Side-chain choices for a minibinder against COMM domain containing 4

This site on COMM domain containing 4 poses a problem of mixed chemistry. Its helices and loops set oily side chains among charged and polar ones, so a binder must bury the former without stranding the latter away from water or a partner.

The target sequence is: RFRFCGDLDCPDWVLAEISTLAKISSVKLKLICAQVLRDLLGEAIEYEKILKLTSDAKLESGDVKATIAVLGFILSSAAKHNVDSESLSSELQQLGLPKEHAGGLCRSYEEKQSSLQDSLRACSLRQLKQAQALMNTLL

The starting minibinder, 70 residues long, is: GPLNLDLTKGDFELLAYAFEDDGKYRAFMRFVNLKDPEKNVFEKTIEGYENSDEIVTAIVYAFKDFIQKN

The two are predicted to dock like this:
């Protein structure tokens, strides 16, 4: 049960990807988080920079994209559930993320938490309306 | 960018995260029975969708199927 997951269990795919995050240096993970936060805030993600940052960890292309996806999930889910950076760091460490990696990730999160929360309130409105219309029709 | 869906219908909640991977869409979804979340949590991953509208449709159909079975 984790606050960043909405008081639910951590998804199995997220838990699996956390071990992959540890293969990246904590300094580089922080920089990748900054790029993912740009994407979540509607800015252009610089995929070439992420490829360079992950090159030392010898990740295949699919693993790089999985890293981006899991970071996007962690950051957006934590923001959605109003989890502060200190609590997020503690929960990620309980899931097996090393202390330095959790610290780097959560520093990037802390810097952008309020902006991310504002963006999440506004984002995906078209897709949300599509999903709601489908639900009203089918359910 | 990635898509976050958090929708409720009756006693059930859909939580979904969808993103583009290699020109196609993938999604993780979790369906929760709000009256008994520990017993009735269902998770699913889908992939291979050409655009965001298609994957949103697939997510809602999966949620419909979950609701009808629970």
């Amino acid at each position: 049960r984790f606050r960043f997951c909405g008081d639910l269990d951590c998804p199995d795919w997220v838990l699996a990807e956390i071990s992959t995050l540890a293969k990246i240096s904590s300094v580089k993970l922080k920089l990748i988080c900054a790029q993912v936060l740009r994407d979540l805030l509607g800015e252009a993600i610089e995929y070439e920079k992420i490829l360079k940052l992950t090159s030392d960890a010898k990740l295949e292309s699919g693993d790089v994209k999985a890293t981006i996806a899991v970071l996007g999930f962690i950051l957006s889910s934590a923001a959605k559930h109003n989890v502060d950076s200190e609590s997020l760091s503690s929960e990620l460490q309980q899931l097996g993320l090393p202390k330095e990696h959790a610290g780097g990730l959560c520093r990037s999160y802390e810097e952008k938490q309020s902006s991310l929360q504002d963006s999440l309130r506004a984002c995906s409105l078209r897709q949300l309306k599509q999903a709601q219309a489908l639900m009203n029709t089918l359910l | 960018g990635p898509l976050n869906l958090d929708l409720t219908k009756g006693d059930f909640e859909l939580l979904a995260y969808a993103f583009e991977d290699d020109g196609k869409y993938r999604a993780f979804m979790r369906f929760v029975n709000l009256k008994d979340p520990e017993k009735n949590v269902f998770e699913k991953t889908i992939e291979g969708y050409e655009n965001s509208d298609e994957i949103v449709t697939a997510i809602v159909y999966a949620f419909k199927d979950f609701i009808q079975k629970n």

All structures and binding outcomes here are computed rather than measured. Each design makes one replacement in the template, meaning the best binder so far.

The starting template has no reliable placement on the target, so the contacts of its helix residue D53 are unknown. Were the binder to carry D53Y, how would it fare?

Prediction: Likely worse than the template. The placement stays uncertain, so no contacts explain the cost of trading an acid for an aromatic ring.

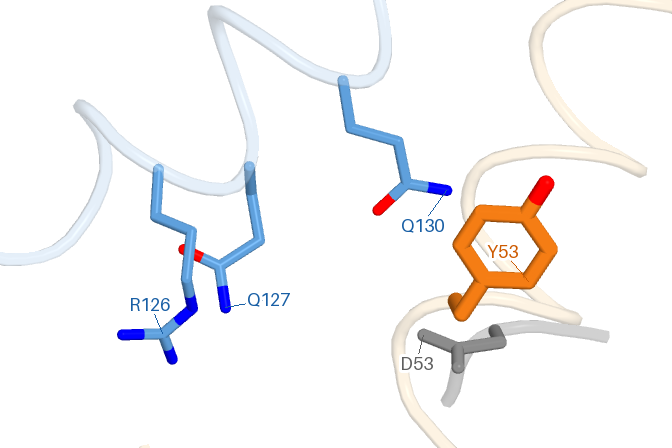
D53Y near target R126, Q127 and Q130, with the old side chain gray, the new one orange and target residues blue. These views use one predicted model apiece and draw its polar contacts as dashes; some don't hold up in repeat predictions, and the text doesn't count them.

Binder L3, in the first strand, likewise has no assignable partners. Is L3F harmful or helpful?

Prediction: Helpful, apparently. The binder now takes a defined position, with F3 against target S124 and Q127. A broad, flat ring may rest on this polar stretch of helix better than a branched leucine does. L3F joins the template.

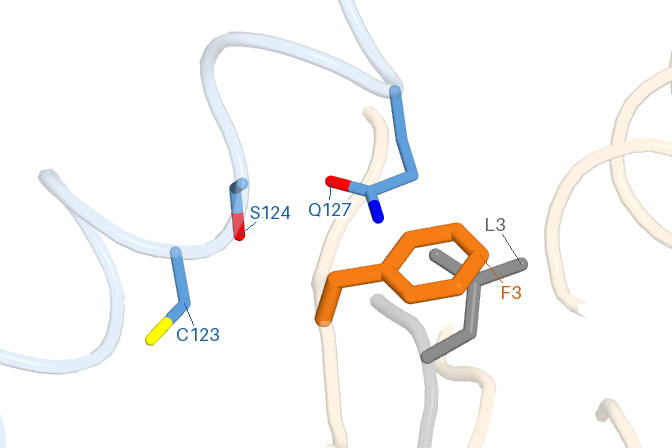
L3F with target C123, S124 and Q127.

Binder Y17, in the second strand, lies against target G72, F73 and S76. What is the effect of Y17M on binding?

Prediction: Negative. The complex can no longer be modelled with confidence. Glycine leaves an open patch on the target helix, which a rigid ring probably covers better than flexible methionine.

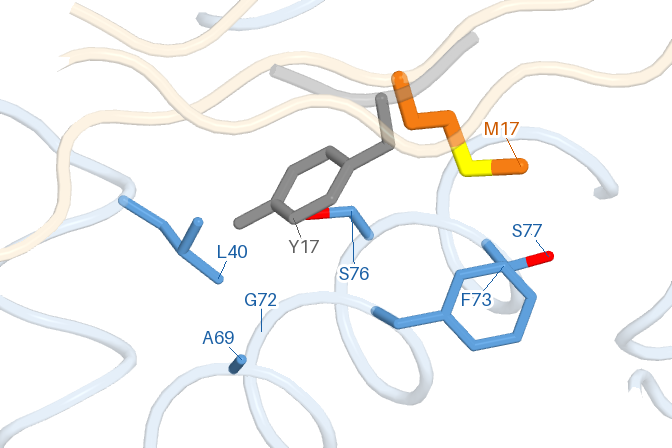
Y17M with target residues including G72, F73 and S76.

Binder R30, in the third strand, touches target L8 and P11 and hydrogen-bonds to the backbone of D9. What is the expected outcome of R30Y?

Prediction: Probably improved binding. Tyrosine keeps the same contacts, and its ring may suit the nonpolar leucine and proline better than a charged group. The gain comes despite losses elsewhere, including binder F3's contact with target S124 and binder L7's with target L128. R30Y is carried forward.

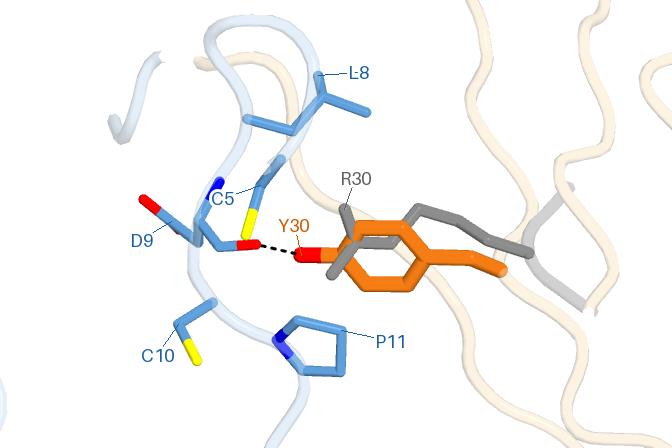
R30Y with target C5, L8, D9, C10 and P11.

Binder V60, on the helix, sits against target A131, L134 and M135. Does V60L make this a weaker binder or a stronger one?

Prediction: A weaker one. Leucine meets the same residues, but contacts shift elsewhere. Binder D6 trades its salt bridge with target K80 for a hydrogen bond to H81, and the backbone hydrogen bond from binder N4 to target S124 disappears. The longer side chain may nudge the binder out of position.

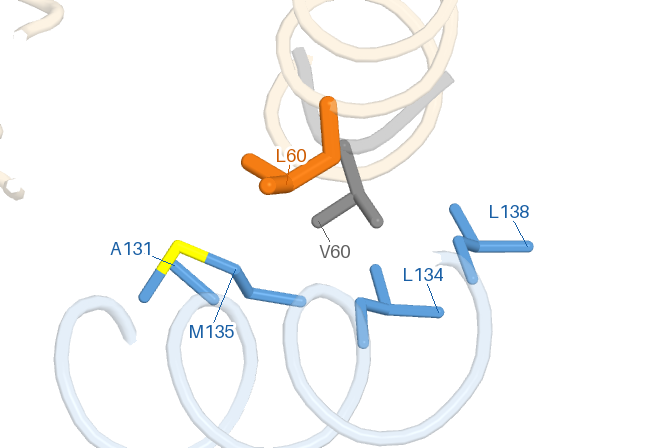
V60L with target A131, L134, M135 and L138.

Binder D22, in a loop, forms a salt bridge with target K65. In which direction does D22S push binding?

Prediction: Sharply downward. No dependable binding position remains. Serine is short and neutral, so the likely cause is the loss of a charge pair that helps locate the loop.

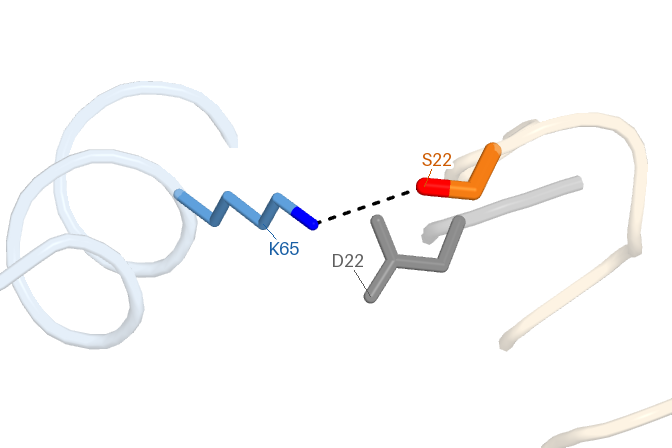
D22S with target K65.

Binder P2, in the loop that begins the chain, rests on target D39 and L40. How would a design carrying P2H fare?

Prediction: Likely far worse than the template. Its placement becomes uncertain. Proline offers a compact nonpolar ring and restrains the backbone, and the larger, more polar histidine presumably fills neither role.

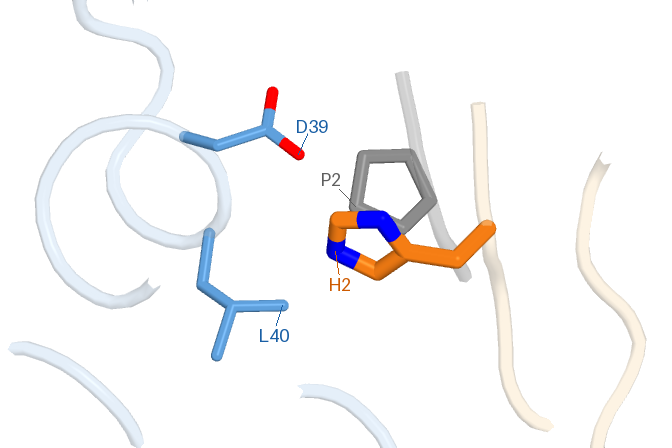
P2H with target D39 and L40.

Binder Y61, on the helix, leans against target L138. Does Y61H help or harm?

Prediction: Neither, apparently. Histidine reaches the same leucine, suggesting that a smaller ring is enough here. The template keeps Y61.

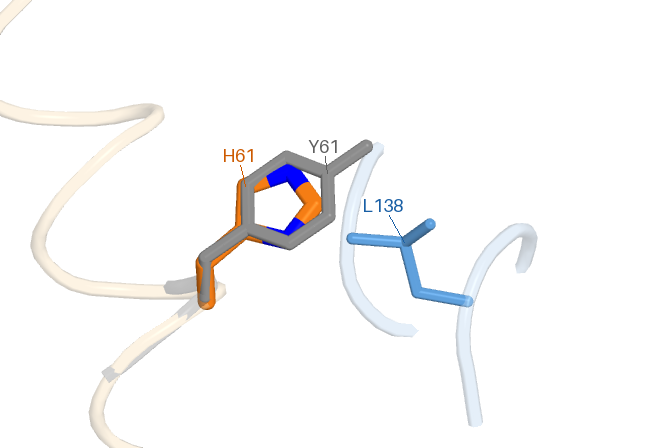
Y61H with target L138.

Binder V41, in the fourth strand, makes no lasting contact with the target. What is the effect of V41K?

Prediction: Positive. Lysine finds no steady partner either. Elsewhere, binder L15 gains contact with target C5 and L8, while binder N4 settles against target S76 and loses its backbone hydrogen bond to S124. The benefit seems indirect, and the contacts do not establish its cause. V41K enters the template.

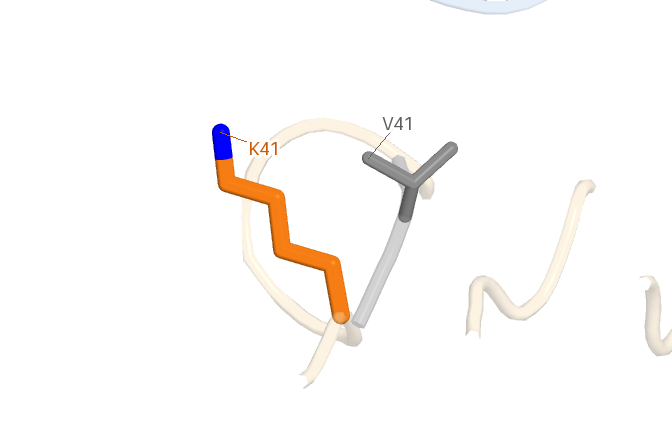
V41K, with no target residue near enough to be drawn.

Binder F28, in the third strand, presses against target W13. What outcome is expected from F28I?

Prediction: Probably much diminished binding. Isoleucine still touches the tryptophan, but binder N4, L15 and K64 lose packing against target S76, C5 and L138, respectively. A branched side chain may be a poor substitute for ring-to-ring contact, changing how the whole binder sits.

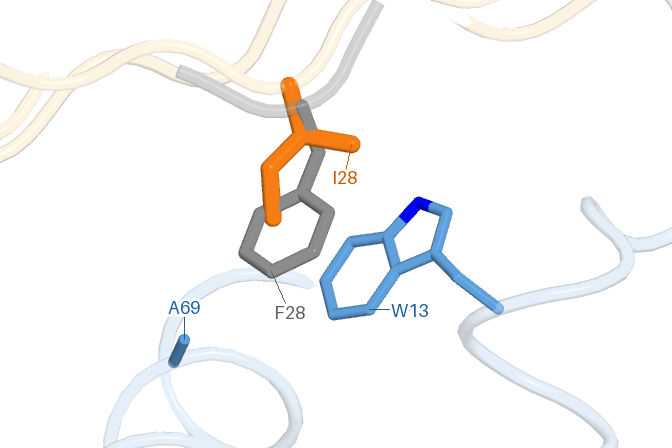
F28I with target W13 and A69.

Binder F3 now lies against target Q127. Would F3H weaken the binder or strengthen it?

Prediction: It would weaken it greatly. The binder loses its defined position. Since leucine here also leaves the placement uncertain, the position seems to favor a side chain that is both aromatic and hydrophobic.

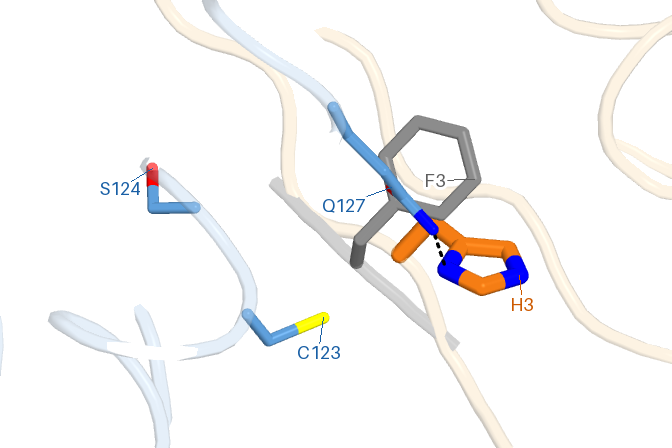
F3H with target C123, S124 and Q127.

Binder N4, in the first strand, touches target S76 and hydrogen-bonds to it. Which way does N4L move binding?

Prediction: Upward. Leucine gives up that bond and nestles among target F73, S77 and K80. Covering the phenyl ring and the lysine's carbon chain probably outweighs a hydrogen bond that water can also supply. Among other shifts, binder L7 takes over from L5 against target L128. The template adopts N4L.

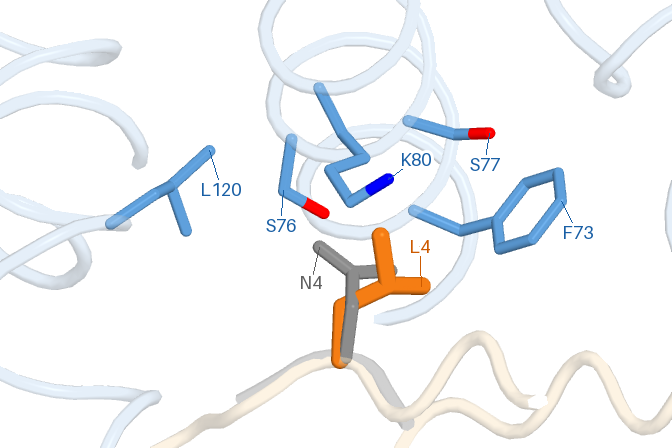
N4L with target F73, S76, S77 and K80.

Binder S52, near the start of the helix, only grazes target R126 and Q127. Were the binder to carry S52P, how would it compare?

Prediction: Likely on par with the template. Proline just brushes target Q127, and binder Y61 loses contact with target L134. Proline is often tolerated in a helix's first turn, which may apply here. S52 stays.

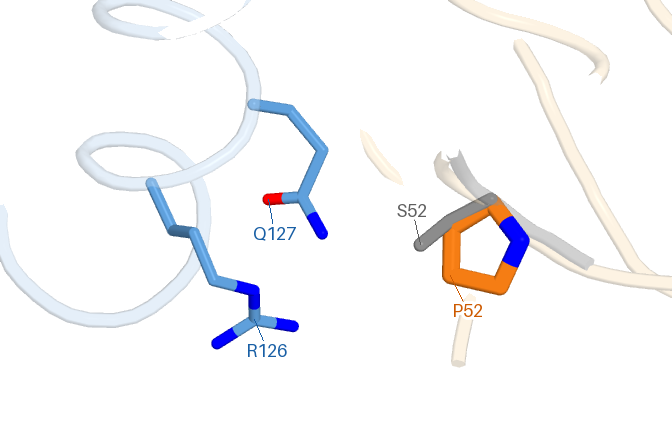
S52P with target R126 and Q127.

Binder L4 contacts target F73, S77 and K80. Is L4Y helpful or harmful?

Prediction: Neither, it seems. Tyrosine keeps those partners, adds target S76 and hydrogen-bonds to S77. Losses elsewhere, including the salt bridge from binder D22 to target K65, may offset these gains. The template retains L4.

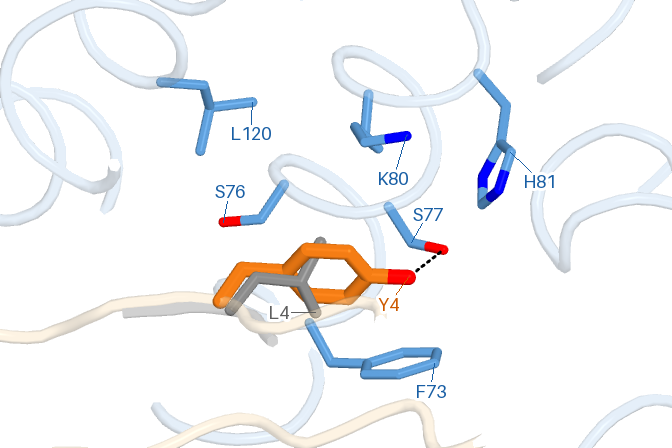
L4Y with target residues including F73, S76, S77 and K80.

Binder L7, in the first strand, meets target L128, A131 and M135. What verdict describes the effect of L7F?

Prediction: Neutral. Phenylalanine keeps target L128 and M135 and exchanges A131 for Q132. This patch appears to accept either hydrophobic shape, and L7 remains.

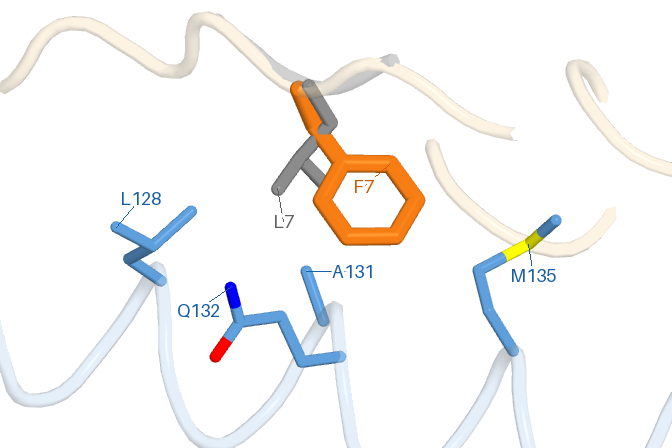
L7F with target L128, A131, Q132 and M135.

Binder F28 still has target W13 as its partner. What is the expected binding outcome of F28W?

Prediction: Probably much diminished binding. The larger ring reaches target P11 and F73 as well as W13, but binder Y30 loses its hold on target P11 and the D9 backbone. Binder E38 also comes close to the like-charged target D9. Together with the isoleucine result, this suggests that fit matters more here than extra surface.

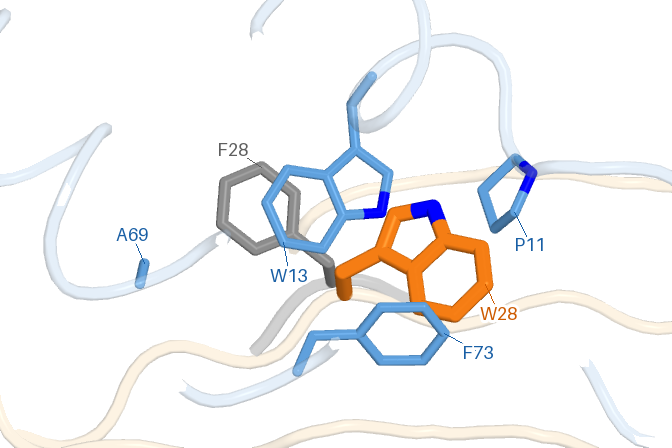
F28W with target P11, W13, A69 and F73.

Binder L15, in the second strand, touches target F73. Might L15Y make the binder weaker, or stronger?

Prediction: Weaker, by a wide margin. Tyrosine contacts target L8 instead of F73, and binder P2, L4 and D6 lose contacts with target D39, S77 and H81, respectively. The long, polar-tipped ring probably cannot fit where leucine does and disturbs the neighboring strand.

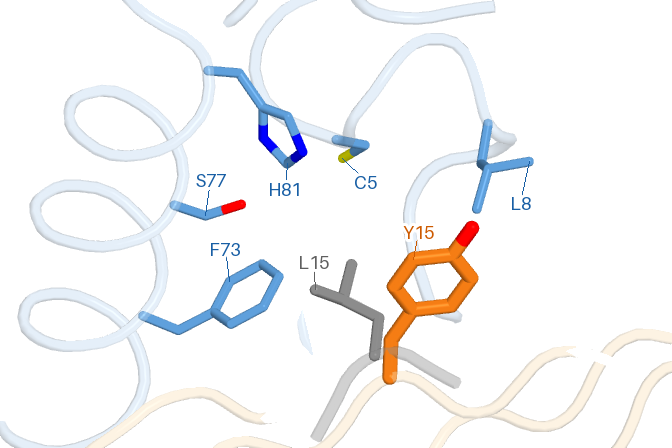
L15Y with target C5, L8, F73, S77 and H81.

Binder E43, in the fourth strand, lies against target P11 and D12 and hydrogen-bonds to the backbone of D12 and W13, close to D12's negative charge. In which direction does E43I push binding?

Prediction: Steeply downward. Isoleucine makes no persistent target contact. It removes the like-charge pairing, but its side chain cannot accept hydrogen bonds, which apparently are worth more than the repulsion costs.

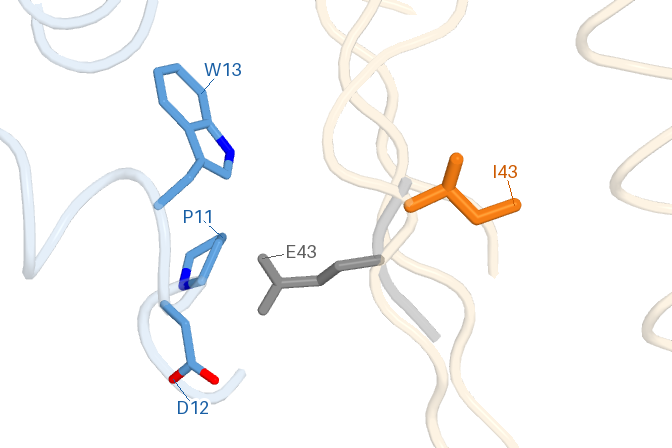
E43I with target P11, D12 and W13.

Binder Y30 covers target L8 and P11 and hydrogen-bonds to the D9 backbone. How would the binder fare with Y30K?

Prediction: Likely far worse than the template. Lysine touches target D9 and P11 but loses L8 and the hydrogen bond. Arginine and tyrosine make both, so a flat group bearing a hydrogen-bond donor seems to matter more than positive charge.

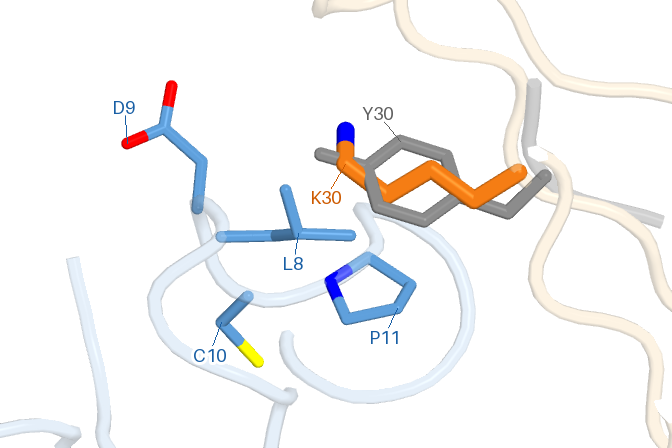
Y30K with target L8, D9, C10 and P11.

The best design of the series is L3F/N4L/R30Y/V41K, which has a confidently modelled interface and is predicted to bind far better than the start.

Its sequence is: GPFLLDLTKGDFELLAYAFEDDGKYRAFMYFVNLKDPEKNKFEKTIEGYENSDEIVTAIVYAFKDFIQKN

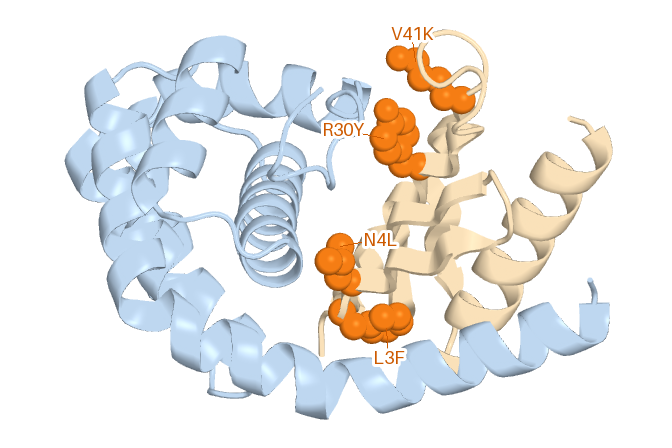
The whole final complex, with the target pale blue, the binder pale orange and the side chains of L3F/N4L/R30Y/V41K as orange spheres.

The predictions favor a binder whose strands present well-fitted nonpolar side chains. Rings do best at several positions: F3 against target Q127, Y17 over target G72 and F73, F28 against target W13, and Y30 along target L8 to P11. Around target F73, they favor leucine at binder position 15 and leucine or tyrosine at 4. On the binder helix, valine at 60 is preferred to leucine against target A131, L134 and M135.

They also favor keeping the binder's acidic anchors: D22 for target K65, E43 for the backbone of target D12 and W13, and D53, which pairs with target R126 in the final model. Lysine is preferred to valine at binder position 41 for reasons that remain unclear, and positions 7, 52 and 61 tolerate the alternatives tried. The changes to avoid, on these predictions, are extra bulk at binder positions 15, 28 and 60, histidine at 2 or 3, loss of the ring at 3, 17, 28 or 30, and removal of those acids, even the one that sits beside a like charge.